User: The target is Peptidase M15.

Target sequence: MSFSPQEFACKCGKCGKGFAEMQPTLLSKLNQARQLAGVPFVITSAYRCEEHNRRVGGTPNSAHLRGYAVDIKIQNSMVAMSMLKAFISAGFNRIGYNSRTKFFHVDCDPSLPQNTFFDY

Starting nanobody, numbered sequentially along the chain: EVQLLESGGGLVQPGGSLRLSCAASGFTFTESTDYWVRQAPGKGPEWVSTIFWDPGLIYYADSVKGRFTISRDNSKNTLYLQMNSLRAEDTAVYYCAKVERKGGRLLSTYRGQGTLVTVSS

All structures and binding outcomes here are predicted rather than measured.

Where does the E31D variant stand relative to the starting design in binding the target?

Reply: About level with it, by prediction. Binder position 31, in CDR1, makes no steady target contact as glutamate or as the shorter aspartate. Elsewhere, binder W47 picks up target F19 and binder F52 picks up target P24, while binder Y59 leaves target P5. The starting sequence remains the working design.

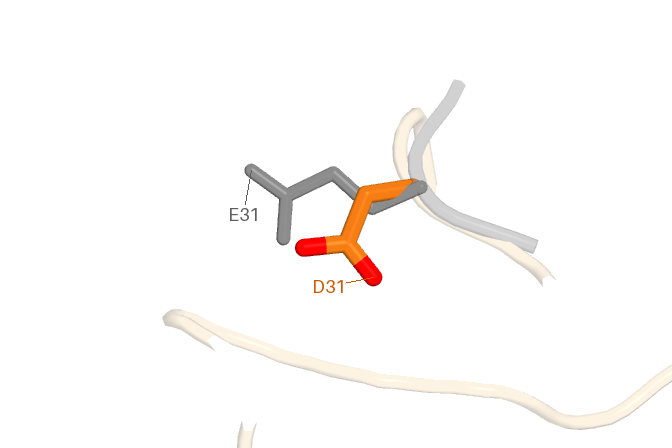
E31D has no target residue near enough to draw; close-ups show the old side chain in gray, the new in orange and target residues in blue. Only one of the repeated predictions is pictured each time, with dashes for its possible hydrogen bonds; only those that persist from model to model count as bonds in the text.

User: Does Y35L sacrifice predicted binding strength?

Reply: Yes, a great deal of predicted strength is lost. Binder Y35, in CDR1, rests against target A20 and E21 and hydrogen-bonds to E21. Leucine has neither the ring nor the hydroxyl, and the binder can no longer be placed confidently. Y35 stays.

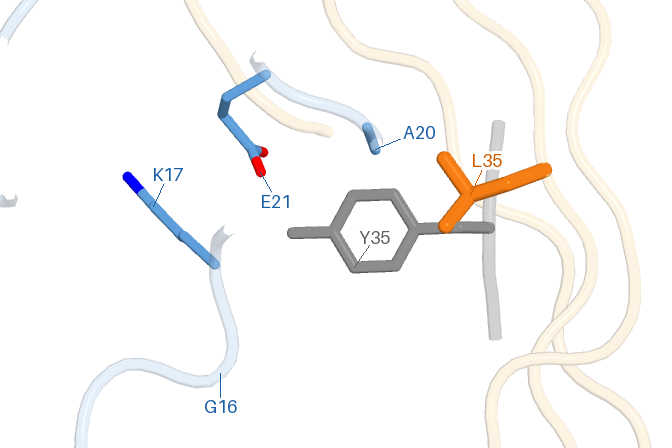
Y35L with target G16, K17, A20 and E21.

User: What is the net effect on binding when the working design takes Y35Q?

Reply: A large predicted loss. No reliable binding arrangement emerges. Glutamine can donate hydrogen bonds, so that ability alone seems insufficient without tyrosine's reach and flat packing surface. The mutation is dropped.

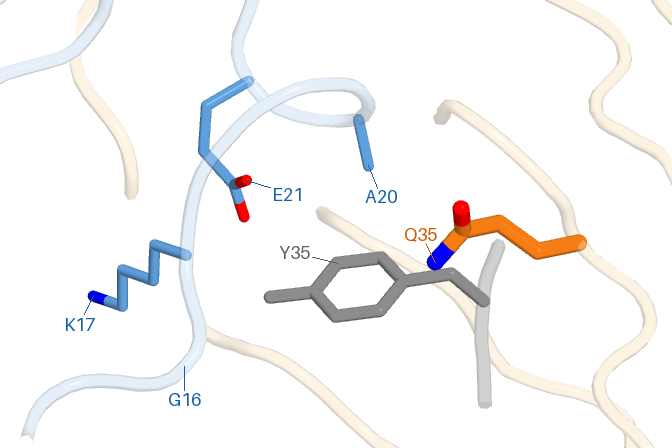
Y35Q with target G16, K17, A20 and E21.

User: What happens to binding when the binder carries Y35R?

Reply: Predicted binding deteriorates sharply. A positive charge could in principle pair with target E21, yet the modelled complex is uncertain. Flexible arginine may fit poorly where the ring lies against target A20. The working design is unchanged.

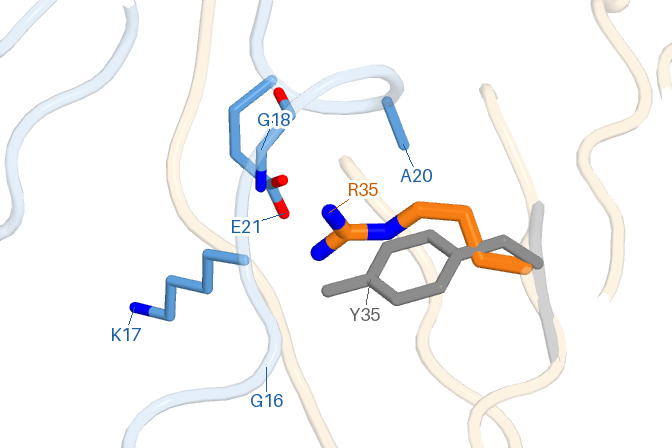
Y35R laid onto the earlier design's pose, with target G16, K17, G18, A20 and E21.

User: Where does Y35H stand relative to the working design?

Reply: Far behind in predicted binding. Histidine is aromatic and can donate a hydrogen bond, but it too leaves the binder's placement unresolved. Its smaller ring may be unable to cover target A20 while reaching E21. Tyrosine is retained.

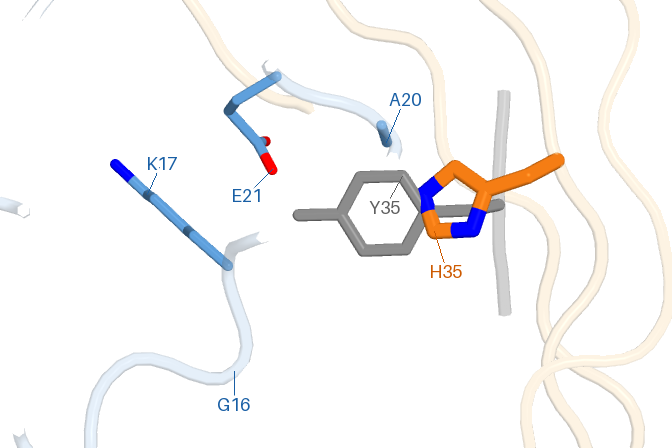
Y35H with target G16, K17, A20 and E21.

User: Does R105I cost any predicted binding strength?

Reply: No, predicted strength improves. Binder R105, in CDR3, has no steady target contact, and isoleucine only grazes target Q23. So faint a contact does not explain the gain. R105I is carried into the working design.

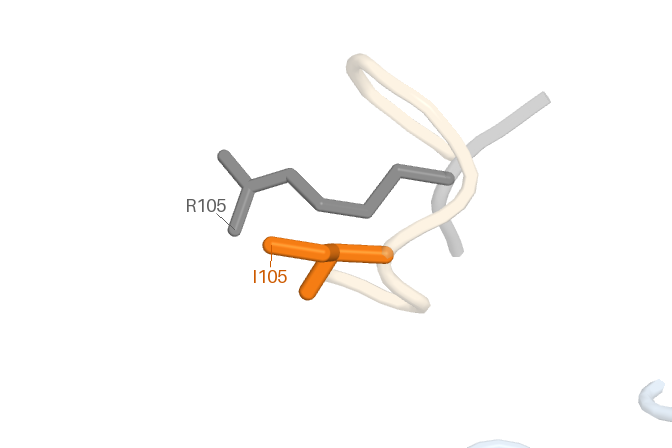
R105I, with no target residue close enough to draw.

User: What net effect does the next step, R101N, have on binding?

Reply: A large computed loss. In the working design, R101 of CDR3 hydrogen-bonds to the backbone of target E21 and lies against Q23. Asparagine hydrogen-bonds to Q23 but loses the backbone link, plausibly because it is too short. Binder W47 also gains target F19, while binder Y59 loses target P5. R101 is kept.

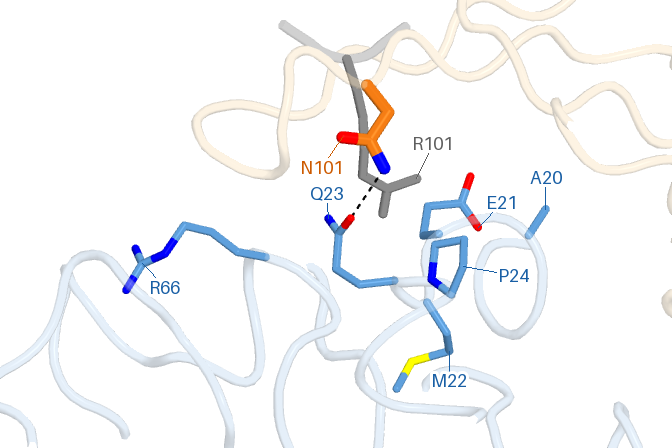
R101N with target A20, E21, M22, Q23, P24 and R66.

User: What happens to binding with Y35D?

Reply: It is expected to become much weaker. There is no dependable model of the complex, but aspartate removes the ring and would put a negative charge near target E21, likely trading a hydrogen bond for repulsion. The mutation is set aside.

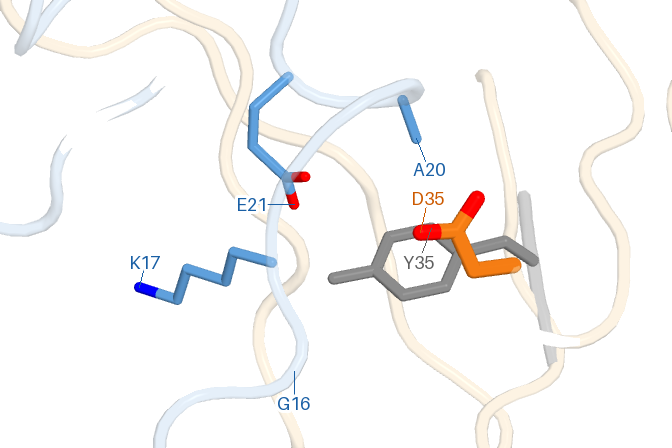
Y35D laid onto the earlier design's pose, with target G16, K17, A20 and E21.

User: How does T109Q compare with the working design?

Reply: It is predicted to fall far behind. Binder T109, in CDR3, nestles against target K17 and E21 and hydrogen-bonds to E21. With glutamine, the binder finds no convincing position. The longer side chain may not fit the space that threonine occupies. T109 stays.

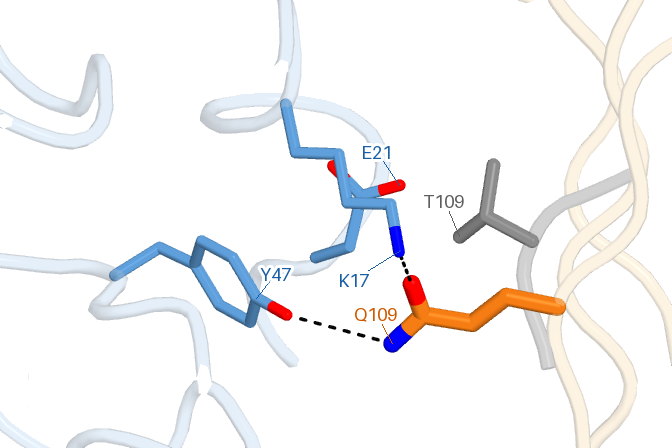
T109Q with target K17, E21 and Y47.

User: Does F52W give up predicted binding strength?

Reply: No, it is expected to bind more strongly. Binder F52, in CDR2, touches only target F19. Tryptophan keeps that contact and extends to target P24 and L27, so its larger ring system seems to cover this hydrophobic helical patch more fully. Binder R101 loses its bond to the target E21 backbone, and now bonds to Q23 and the backbone of A20 and M22. The working design becomes F52W/R105I.

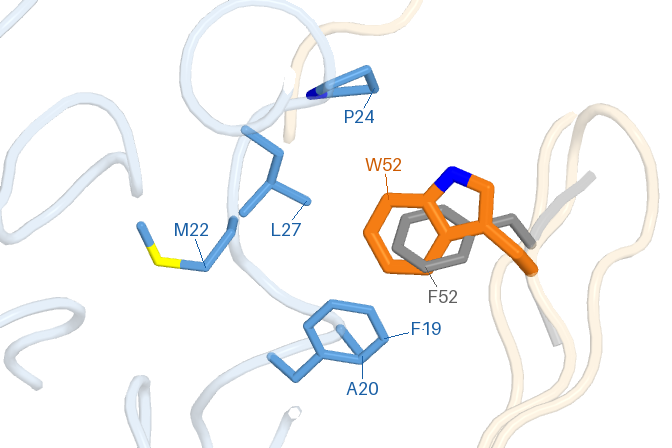
F52W with target F19, A20, M22, P24 and L27.

User: What is the net effect on binding of adding L106T?

Reply: Essentially none is predicted. Binder L106, in CDR3, leans on target E21 and R66. Threonine keeps E21, gives up R66, hydrogen-bonds to the target M22 backbone and uses its own backbone to bond to Q23. Binder R111 gains a bond to the target C15 backbone, but binder W52 loses target P24 and binder R101 loses its bond to Q23. These changes may cancel out, and L106 is kept.

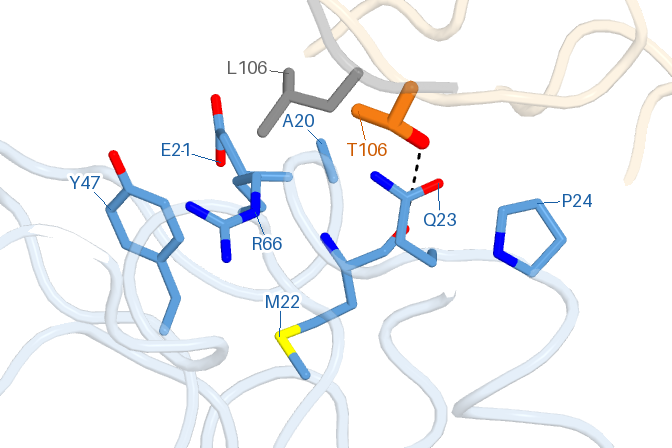
L106T with target A20, E21, M22, Q23, P24, Y47 and R66.

User: What happens to binding when the binder carries Y59E?

Reply: It is predicted to deteriorate. Binder Y59, in CDR2, lies against target P5 and F19, whereas glutamate keeps only F19. A carboxylate likely suits this nonpolar surface less well than a ring. Binder W47 trades target Q6 for F19, and new bonds from binder R101 and R111 to the target backbone, at E21 and C15 respectively, apparently do not compensate. Y59 stays.

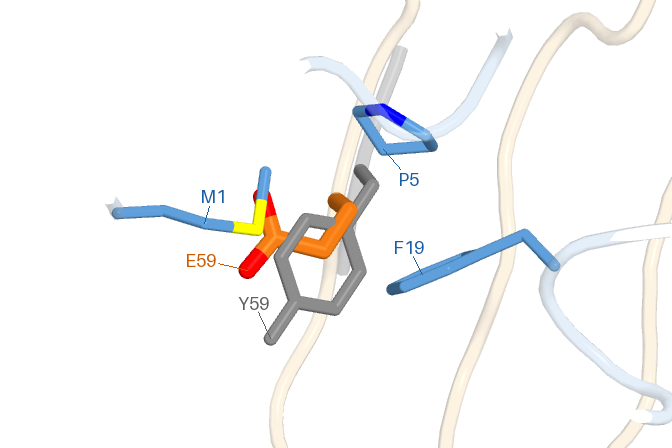
Y59E with target M1, P5 and F19.

User: Where does L107I stand against the working design?

Reply: Roughly level in predicted binding. Neither leucine nor isoleucine at this CDR3 position steadily touches the target, which fits a neutral result. Binder R101 gains a bond to the target E21 backbone without evident benefit. The mutation is not carried forward.

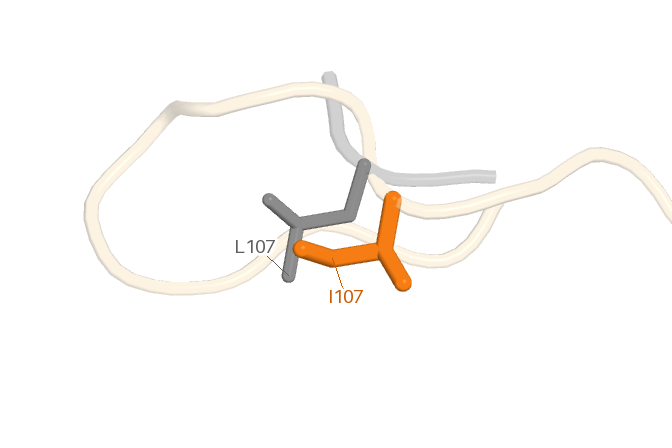
L107I, with no target residue close enough to draw.

User: Does T109I sacrifice predicted binding strength?

Reply: Yes, predicted strength drops steeply. Isoleucine branches like threonine but is larger and lacks the hydroxyl that can bond to target E21. The modelled arrangement becomes unreliable, suggesting that a similar shape cannot stand in for a compact polar side chain beside target K17 and E21. Threonine is retained.

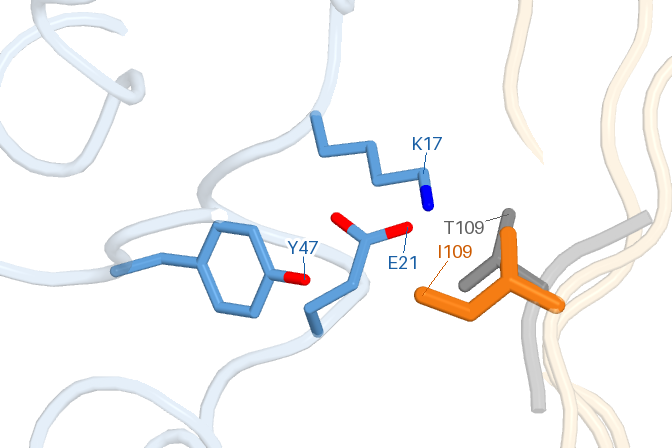
T109I with target K17, E21 and Y47.

User: What is the net effect on binding when the working design takes L106R?

Reply: A large net loss is predicted. Arginine still touches target E21 and hydrogen-bonds to the backbone of E21 and L65, while binder R111 gains a bond to the target C15 backbone. However, leucine's contact with target R66 disappears. Threonine loses that too without harm, so the likelier problem is a bulky positive side chain near positive R66. L106 remains.

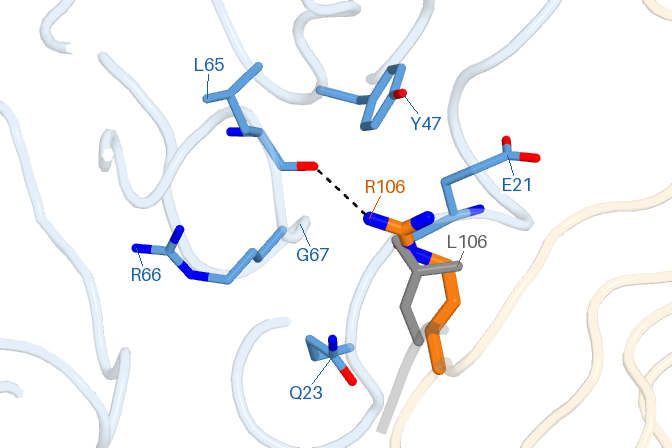
L106R with target E21, Q23, Y47, L65, R66 and G67.

User: What happens to binding when Y35R is added to F52W/R105I?

Reply: Computed binding worsens greatly, as it does in the starting design. Without tyrosine's contacts to target A20 and E21, the binder again has no trustworthy placement. The two accepted mutations apparently cannot make up for that ring, and Y35 is kept.

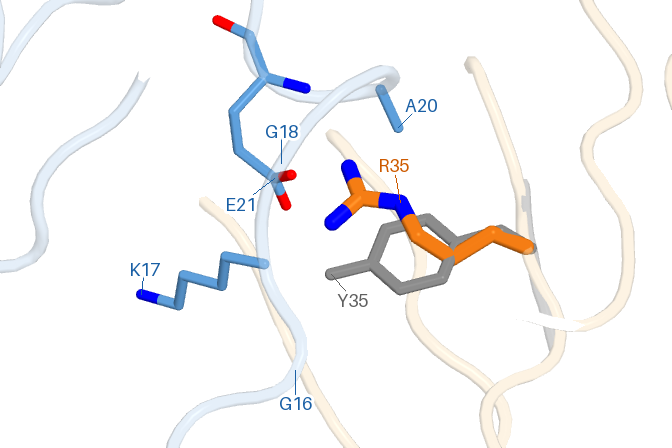
Y35R laid onto the earlier design's pose, with target G16, K17, G18, A20 and E21.

User: Where does R101W stand relative to the working design?

Reply: Far behind, by prediction. Binder R101 hydrogen-bonds to target Q23 and the backbone of A20 and M22. Tryptophan lies along target E21, M22, Q23 and P24 but makes none of those bonds, and binder W47 loses target Q6. Together with R101N, this suggests that bonding to the target backbone matters more here than covering surface. R101 stays.

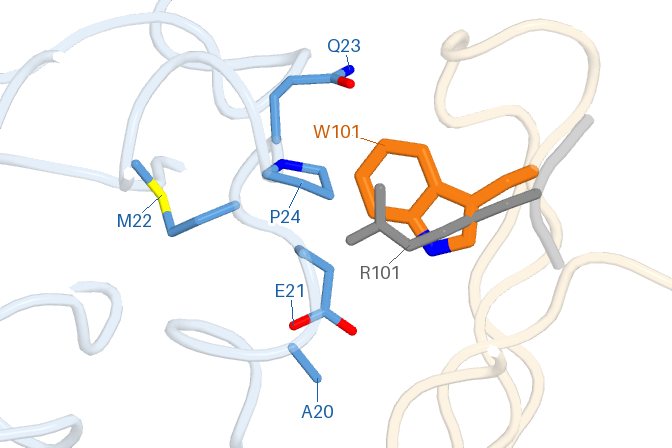
R101W with target A20, E21, M22, Q23 and P24.

User: Does the step to T109Y cost predicted binding strength?

Reply: Yes, the predicted cost is heavy, and no credible complex emerges. Tyrosine has a hydroxyl, but at the far end of a bulky ring that probably cannot fit where threonine meets target K17 and E21. The mutation is dropped.

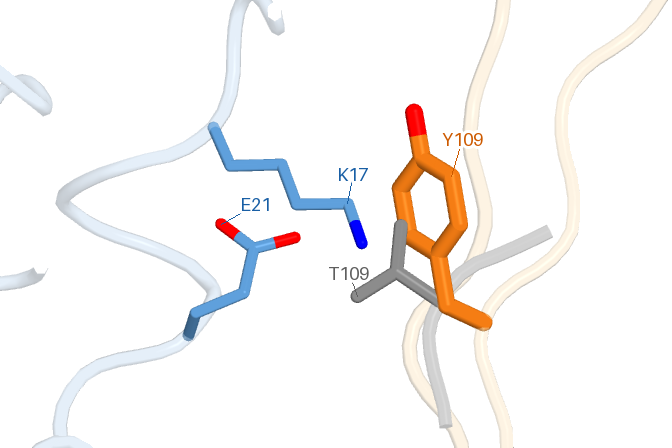
T109Y with target K17 and E21.

User: Which design is best overall, and what does this target want from a binder?

Reply: F52W/R105I is the best. It is predicted to bind far better than the starting design, with moderate confidence in the modelled interface.

Final sequence: EVQLLESGGGLVQPGGSLRLSCAASGFTFTESTDYWVRQAPGKGPEWVSTIWWDPGLIYYADSVKGRFTISRDNSKNTLYLQMNSLRAEDTAVYYCAKVERKGGILLSTYRGQGTLVTVSS

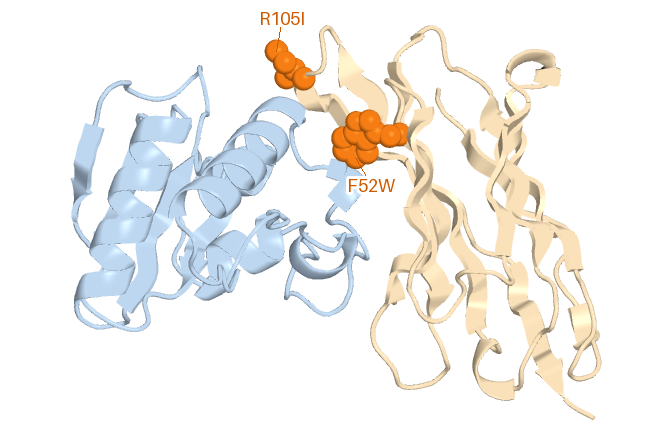
The whole final complex, with the target in pale blue, the binder in pale orange and the F52W/R105I side chains as orange spheres.

The predictions favor a binder centred on the target stretch from F19 to P24. Target E21 takes hydrogen bonds from a tyrosine at binder position 35 and a compact threonine at 109, and every replacement tried at either fares much worse. Position 101 favors arginine, a long donor that reaches the target backbone.

On the nonpolar side, the predictions favor aromatic rings: tryptophan at binder position 52 over target F19, P24 and L27, and tyrosine at 59 against target P5 and F19. Binder framework residues P45 and W47 extend the interface, though no step tests them. Isoleucine is preferred to arginine at binder position 105 for unclear reasons, 106 accepts leucine or threonine, and conservative changes at 31 and 107 matter little.

The predictions argue against replacing binder Y35, enlarging T109, giving up the backbone bonds of R101, or placing an acid at 59 or a long positive side chain at 106.